The target is a GGDEF domain-containing protein from Pseudomonadota.

Target sequence: MSNQRLERLAATDPLTGAGNRRHFLEHIGAEIARAKRTGALLSLLSLDLDHFKDINDSRGHSVGDEVLRAFVRKCLEAIRPYDSVARVGGEEFMVLLPGATLDAACAVAKRLRSTIEGTALDVDAQPSVRVTISVGVSELGRDGDTLDGLLNVADQRLYRAKHEGRNRVIAA

Starting antibody Fv, with its heavy chain (HC) and light chain (LC) each numbered sequentially: VH: QVQLVQSGAEVKKPGSSVKVSCKASGYTFDFFILNWVRQAPGQGLEWIGQIITIFDTTNYNAKFQGRVTITVDKSTTTAYMELSSLRSEDTAVYFCAGPRNIIPGHKGGYWGQGTTVTVSS VL: DIQMTQSPSSLSASVGDRVTITCKASQDIITFLAWYQQKPGKAPKFLIYYTSTRAWGVPDRFSGSGSGTDFTLTISSLQPEDFATYFCQQEEYTPSTFGQGTKLEIK

Computed backbone of the complex, before any changes:
Amino acid sequence: MSNQRLERLAATDPLTGAGNRRHFLEHIGAEIARAKRTGALLSLLSLDLDHFKDINDSRGHSVGDEVLRAFVRKCLEAIRPYDSVARVGGEEFMVLLPGATLDAACAVAKRLRSTIEGTALDVDAQPSVRVTISVGVSELGRDGDTLDGLLNVADQRLYRAKHEGRNRVIAA
Amino acid sequence: QVQLVQSGAEVKKPGSSVKVSCKASGYTFDFFILNWVRQAPGQGLEWIGQIITIFDTTNYNAKFQGRVTITVDKSTTTAYMELSSLRSEDTAVYFCAGPRNIIPGHKGGYWGQGTTVTVSS
Amino acid sequence: DIQMTQSPSSLSASVGDRVTITCKASQDIITFLAWYQQKPGKAPKFLIYYTSTRAWGVPDRFSGSGSGTDFTLTISSLQPEDFATYFCQQEEYTPSTFGQGTKLEIK
């Protein structure tokens, strides 16, 4: 097994190719420490696919898996080279935006939300699937100065997005 | 550490095609977003398109849609950009460039050394 | 497509000088602006992203500022290795577009 394959298995979600939870949390921790030393900016998105269980229930898990892969593909197309995406749960994702203010992060989140809403996701030999996402945004400093604090604020805002009607971004 | 090495300079006639290679060495090629950018003599940079290697997904600048094809050969860790129906305006240095890879925490900003393509009648 | 207009197109300066290069976008790009440095015969090198954040290994003498449509790259004390051409890039709209460049020459 090559070093490239070993790195991939240790750091990524095998279904989607996104970062895995463990590696992503280590990465955020390192980036927060760097940002504190340098005064650099940093923002975090917490995302869920809306009604993903319904897709699995109505179309089967194979279609659900294709939806997750297609979602990550759209994320990678939408984020900047220095941003990263990780799968942290079944339908839960996070995006790290080193150097981004809350306003810039919100713009990224809104662009991603709009792109996903406007795109019928291709699945093999089956009708295309439409999904939306809910997003919570947090910024280092403004919304806390620890990993747990940033995660908690982003998750609280994601929860609000879901309960205020889904398919939206909450940054305040 | 990722290193991007491109094929050598080419001289082409109008109407022909050129295929530039970009060989990646280092870890994580399967998790790589690779961009192609060109620079005409004395001009700025122009984005041509990209490939997300894990999905083989390409996105092209509309200006080049229909004339450009970006591909990868994962067995040789080499990406290719082919531009057809060449015109004198396509004379430029062509670069492959990438974020390091999509795995969090890896440094970005690697560029190939450039490939000069001259289109002359 | 979004036009990125740099000023000046060229600039002569001495080691130790403070220099300022500007970049204007034809539409509001918020803070989605990057700066690159390119030396003759070399590929561009990433300097700054999100308007003001220095890339890995970029010295403190490079700083960026601005928002909306007007952006600035500042080199606070020029070093011999800083003589190069500088480009801005917007990343808000597809296709991503670059300025025409500012050539910084030794006086």

Every structure and outcome described here is a computed prediction, and none comes from a binding measurement.

What does LC Phe32→Tyr, in CDR-L1, do to the starting design?

Prediction: The mutant is far less likely to bind, by the model. LC Phe32 rests against Ala107 and Val108 on a target helix, whereas the tyrosine version cannot be placed reliably on the target. Tyrosine adds only a hydroxyl, which may be poorly accommodated against these nonpolar side chains. The starting design remains the template, the best design so far and the basis for the next trial.

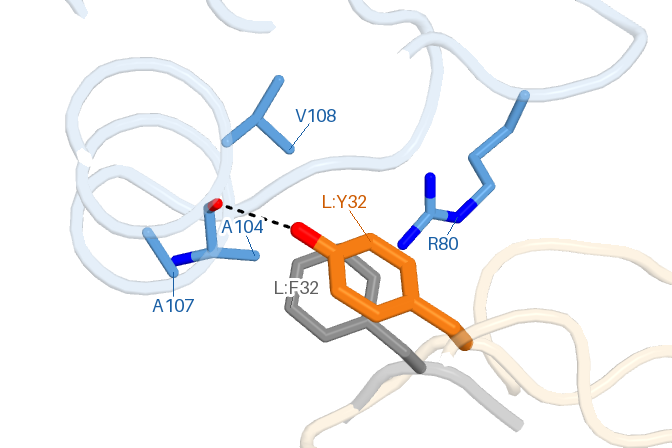
LC Phe32→Tyr near target Ala104, Ala107 and Val108, with the old side chain in gray, the new one in orange and target residues in blue. The close-ups each come from a single predicted structure, whose polar contacts are dashed; the discussion ignores those that don't recur across predictions.

How does the complex respond to LC Tyr50→Gly, in CDR-L2?

Prediction: This mutation is predicted to destabilize the complex severely. LC Tyr50 lies against target Arg80 and Ala100 and hydrogen-bonds to target Asp83. With glycine, no dependable binding arrangement emerges. Removing both the ring and its hydroxyl probably leaves a gap and takes away a polar anchor, so the template keeps tyrosine.

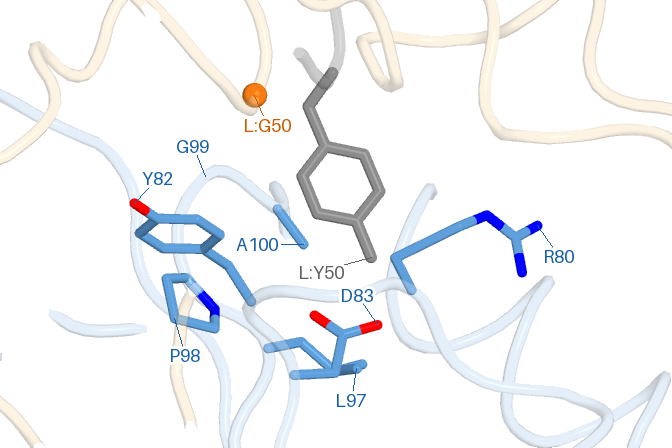
LC Tyr50→Gly with target residues including Arg80, Asp83 and Ala100.

What happens with HC Phe55→Trp, in CDR-H2?

Prediction: Binding becomes much less likely, by the model. HC Phe55 sits against target Arg69 and Arg73, whose long side chains offer a good surface for a flat ring. Tryptophan is also aromatic, but its larger ring system may not fit here. The mutant's position on the target is too uncertain to confirm that, and phenylalanine stays.

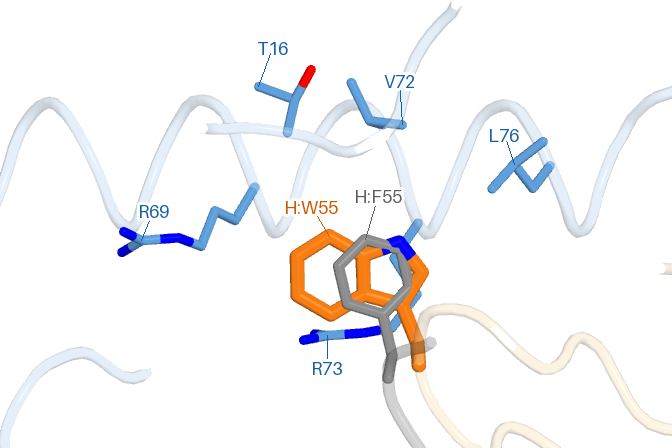
HC Phe55→Trp beside target Arg69, Val72, Arg73 and Leu76.

What is the effect of HC Thr57→Ser, also in CDR-H2?

Prediction: The modelled stability of the complex is essentially unchanged. Serine touches target Arg73 just as threonine does, which suggests that threonine's extra methyl group contributes little. With no clear gain, the template keeps HC Thr57.

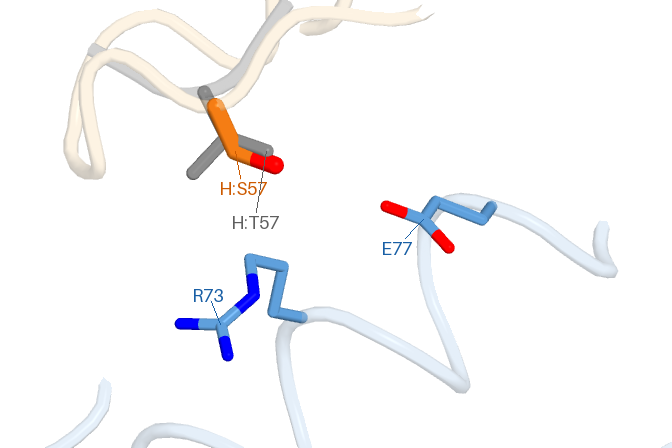
HC Thr57→Ser next to target Arg73 and Glu77.

And HC Thr57→Arg, at the same position?

Prediction: Arginine is predicted to destabilize the complex sharply. The small threonine fits against target Arg73, but the mutant has no convincing docked structure. A long, positively charged side chain could crowd and repel that arginine, which would also explain why small, neutral serine is tolerated. The mutation is dropped.

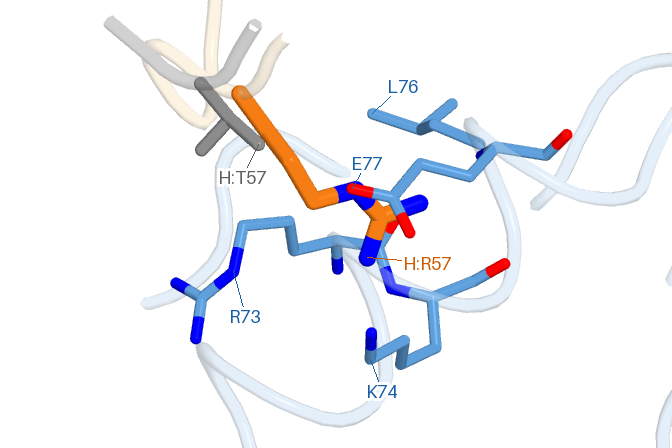
HC Thr57→Arg, with the variant laid onto the earlier design's pose, near target Arg73, Lys74 and Glu77.

How does LC Glu91→Tyr, in CDR-L3, fare?

Prediction: This design is less likely to bind, by the model. LC Glu91 lies along target Arg80 and forms a salt bridge with it, while its backbone hydrogen-bonds to target Arg80 and Arg111. Tyrosine retains the packing and the backbone bond with Arg80, but loses the salt bridge and the bond to Arg111. The missing negative charge is a likely cause, and glutamate stays in the template.

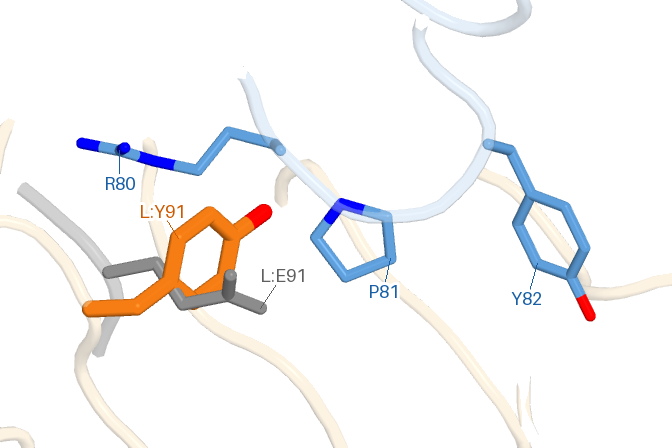
LC Glu91→Tyr with target Arg80, Pro81 and Tyr82.

What follows from HC Ile102→Gln, in CDR-H3?

Prediction: Glutamine is predicted to destabilize the complex. HC Ile102 makes a hydrophobic contact with target Leu76, whereas glutamine finds no lasting partner and the antibody shifts. HC Asn101 gains a hydrogen bond to the backbone of target Tyr82, but LC Phe32 loses target Ala107 and LC Glu91 loses its backbone bond to target Arg111. The nonpolar side chain seems to help seat the whole Fv, and it is retained.

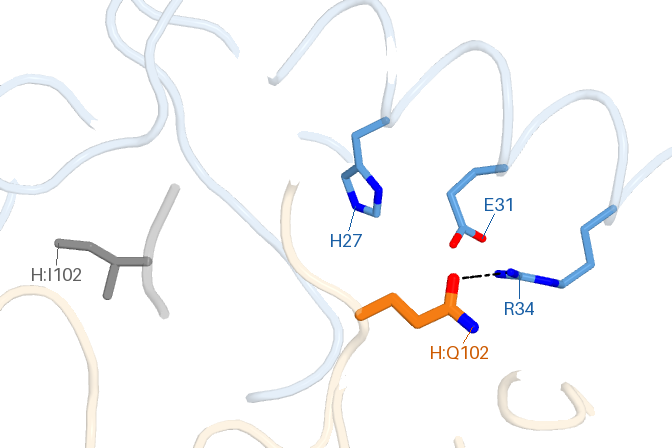
HC Ile102→Gln, with the old binder laid onto the new pose, near target His27, Glu31 and Arg34.

What does HC Phe31→Asp, in CDR-H1, change?

Prediction: The design is about as likely to bind as the template, by the model. HC Phe31 covers target Arg8, Thr12 and Gly17, while aspartate only grazes Arg8 and forms no salt bridge with it. The ring's contacts apparently matter less than their extent suggests. The template is unchanged.

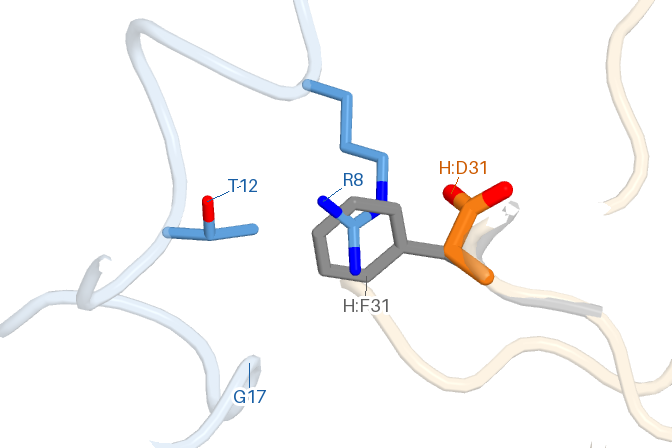
HC Phe31→Asp near target Arg8, Thr12 and Gly17.

What about the combination HC Phe31→His/LC Glu91→Asp?

Prediction: Together, these mutations are predicted to stabilize the complex. HC His31 only brushes target Thr12 and Gly17, a lighter contact than phenylalanine makes. LC Asp91 preserves the salt bridge, packing and backbone hydrogen bond with target Arg80, although the bond to target Arg111 disappears. Tyrosine at this position also loses the Arg111 bond, so the comparison points to charge as the more important feature. The contacts do not explain the gain itself, and neither mutation can be credited alone. Both enter the template.

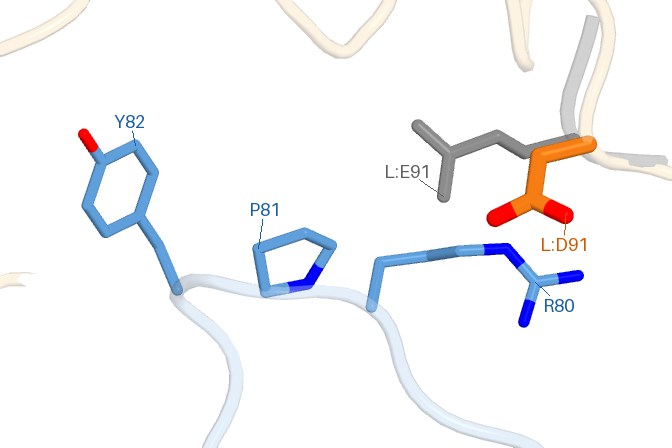
LC Glu91→Asp, one mutation of the pair, with target Arg80, Pro81 and Tyr82.

How does this template respond to HC Ile52→Thr, in CDR-H2?

Prediction: The model makes the mutant less likely to bind. HC Ile52 nestles against target Leu76 and Glu77, but the smaller, more polar threonine hardly reaches Glu77 and leaves Leu76. Elsewhere, HC Lys107 gains contact with target Tyr82 and LC Phe32 with target Arg111. However, LC Tyr50 loses its packing against target Asp83 and Ala100, and HC Arg100 comes close to the like-charged target Arg80. Lost hydrophobic contact plausibly loosens the fit, so isoleucine stays.

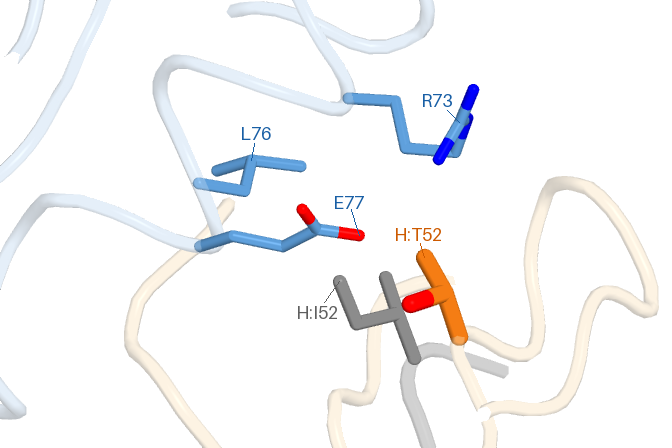
HC Ile52→Thr beside target Arg73, Leu76 and Glu77.

What does LC Phe32→His do?

Prediction: Histidine is predicted to destabilize the complex. In the current template, LC Phe32 spans target Ala104, Ala107 and Val108. Histidine touches only Ala104 and hydrogen-bonds to its backbone, which seems a poor trade for the lost nonpolar surface. Taken with the tyrosine trial, this suggests that the patch prefers a ring without polar groups. Phenylalanine is kept.

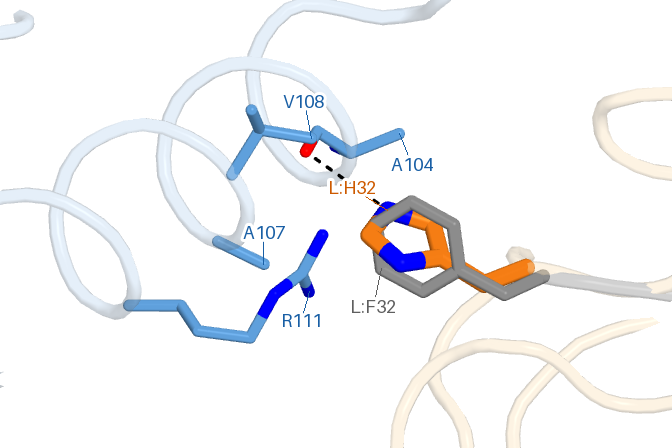
LC Phe32→His with target Ala104, Ala107, Val108 and Arg111.

What comes of HC Pro99→Ser, at the base of CDR-H3?

Prediction: The serine variant is more likely to bind, by the model. HC Pro99 has no consistent contact with the target, while serine meets target Pro81. HC Asn101 now touches target Ile79 and hydrogen-bonds to the backbone of target Arg80, and HC Tyr27 reaches target Glu7. In exchange, HC Arg100 leaves target Pro81, HC Pro104 leaves target Gly19, and LC Thr53 loses its hydrogen bond to the backbone of target Gly99. Removing proline's backbone constraint may let the loop settle more favorably. HC Ser99 joins the template.

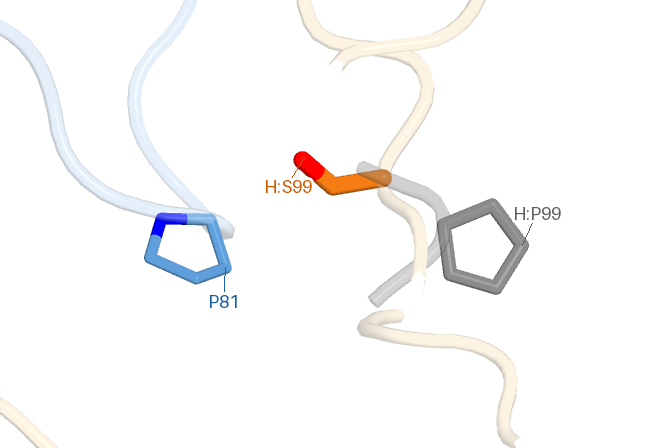
HC Pro99→Ser next to target Pro81.

How does the pair HC Ile52→Phe/LC Thr53→His fare?

Prediction: The pair is predicted to destabilize the complex greatly. In the template, HC Ile52 contacts target Leu76 and Glu77, and LC Thr53, in CDR-L2, lies against target Gly99. The double mutant yields no trustworthy placement. Both mutations swap a compact, branched side chain for a ring, so crowding at either site is possible, but the trial cannot separate them. Neither is carried forward.

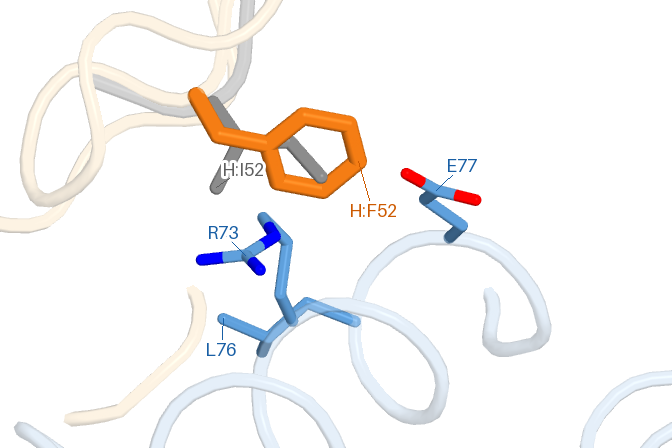
HC Ile52→Phe, one mutation of the pair, near target Arg73, Leu76 and Glu77.

What is the result of HC Gly105→Leu, in CDR-H3?

Prediction: Leucine is predicted to stabilize the complex. The backbone of HC Gly105 hydrogen-bonds to target His27. Leucine instead lies against target Pro81 and forms a backbone-to-backbone hydrogen bond with it. HC Asn101 gains contact with target Leu76, the backbone of HC Ile102 bonds to target His23, and HC Thr28 bonds to target Arg8. Meanwhile, HC Tyr27, Ile54 and Phe55 lose contact with target Glu7, Gly17 and Leu76, respectively. The benefit probably reflects a rearranged loop as well as leucine's added nonpolar surface. The mutation is kept.

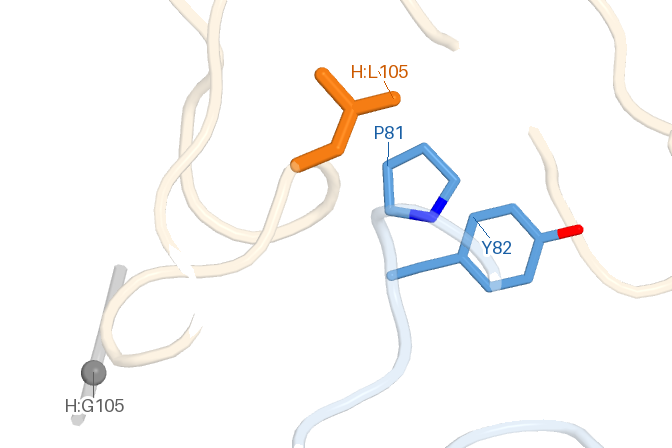
HC Gly105→Leu, with the old binder laid onto the new pose, near target Pro81 and Tyr82.

The best design overall carries HC Phe31→His/HC Pro99→Ser/HC Gly105→Leu/LC Glu91→Asp. By the model, it is far more likely to bind than the starting design, and its interface is predicted with confidence.

Final sequence: VH: QVQLVQSGAEVKKPGSSVKVSCKASGYTFDHFILNWVRQAPGQGLEWIGQIITIFDTTNYNAKFQGRVTITVDKSTTTAYMELSSLRSEDTAVYFCAGSRNIIPLHKGGYWGQGTTVTVSS VL: DIQMTQSPSSLSASVGDRVTITCKASQDIITFLAWYQQKPGKAPKFLIYYTSTRAWGVPDRFSGSGSGTDFTLTISSLQPEDFATYFCQQDEYTPSTFGQGTKLEIK

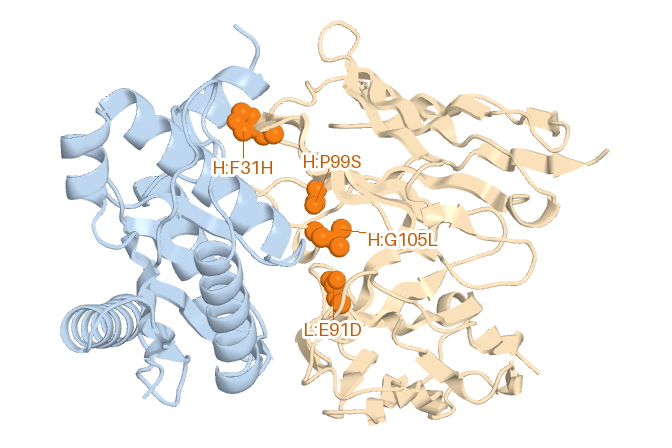
The whole final complex, with the target in pale blue, the binder in pale orange and the side chains that differ from the start as orange spheres.

So what does this target want from a binder? The predictions favor a close fit around the target loop from Arg80 to Asp83. That means an acidic residue at LC 91 to pair with Arg80, tyrosine at LC 50 to cover the loop and hydrogen-bond to Asp83, and leucine at HC 105 against Pro81. In the final model, LC Phe46 and Tyr49 also flank target Tyr82, and LC Glu92 pairs with target Arg111, although no trial tests these positions.

On the neighboring helices, the predictions favor nonpolar side chains of the right size: LC Phe32 against target Ala104, Ala107 and Val108, HC Ile52 against target Leu76 and Glu77, and HC Phe55 against target Arg69, Val72 and Arg73. Within CDR-H3, they prefer serine to proline at HC 99, and isoleucine to glutamine at HC 102, which ends up against target Ala11, Thr12 and His23. HC 31 tolerates polar replacements, and HC 57 accepts either threonine or serine.

The changes to avoid, by the model, are polar substitutions at LC 32, HC 52 and HC 102, a larger ring at HC 55, a long positive side chain beside target Arg73, and loss of the tyrosine at LC 50 or the charge at LC 91.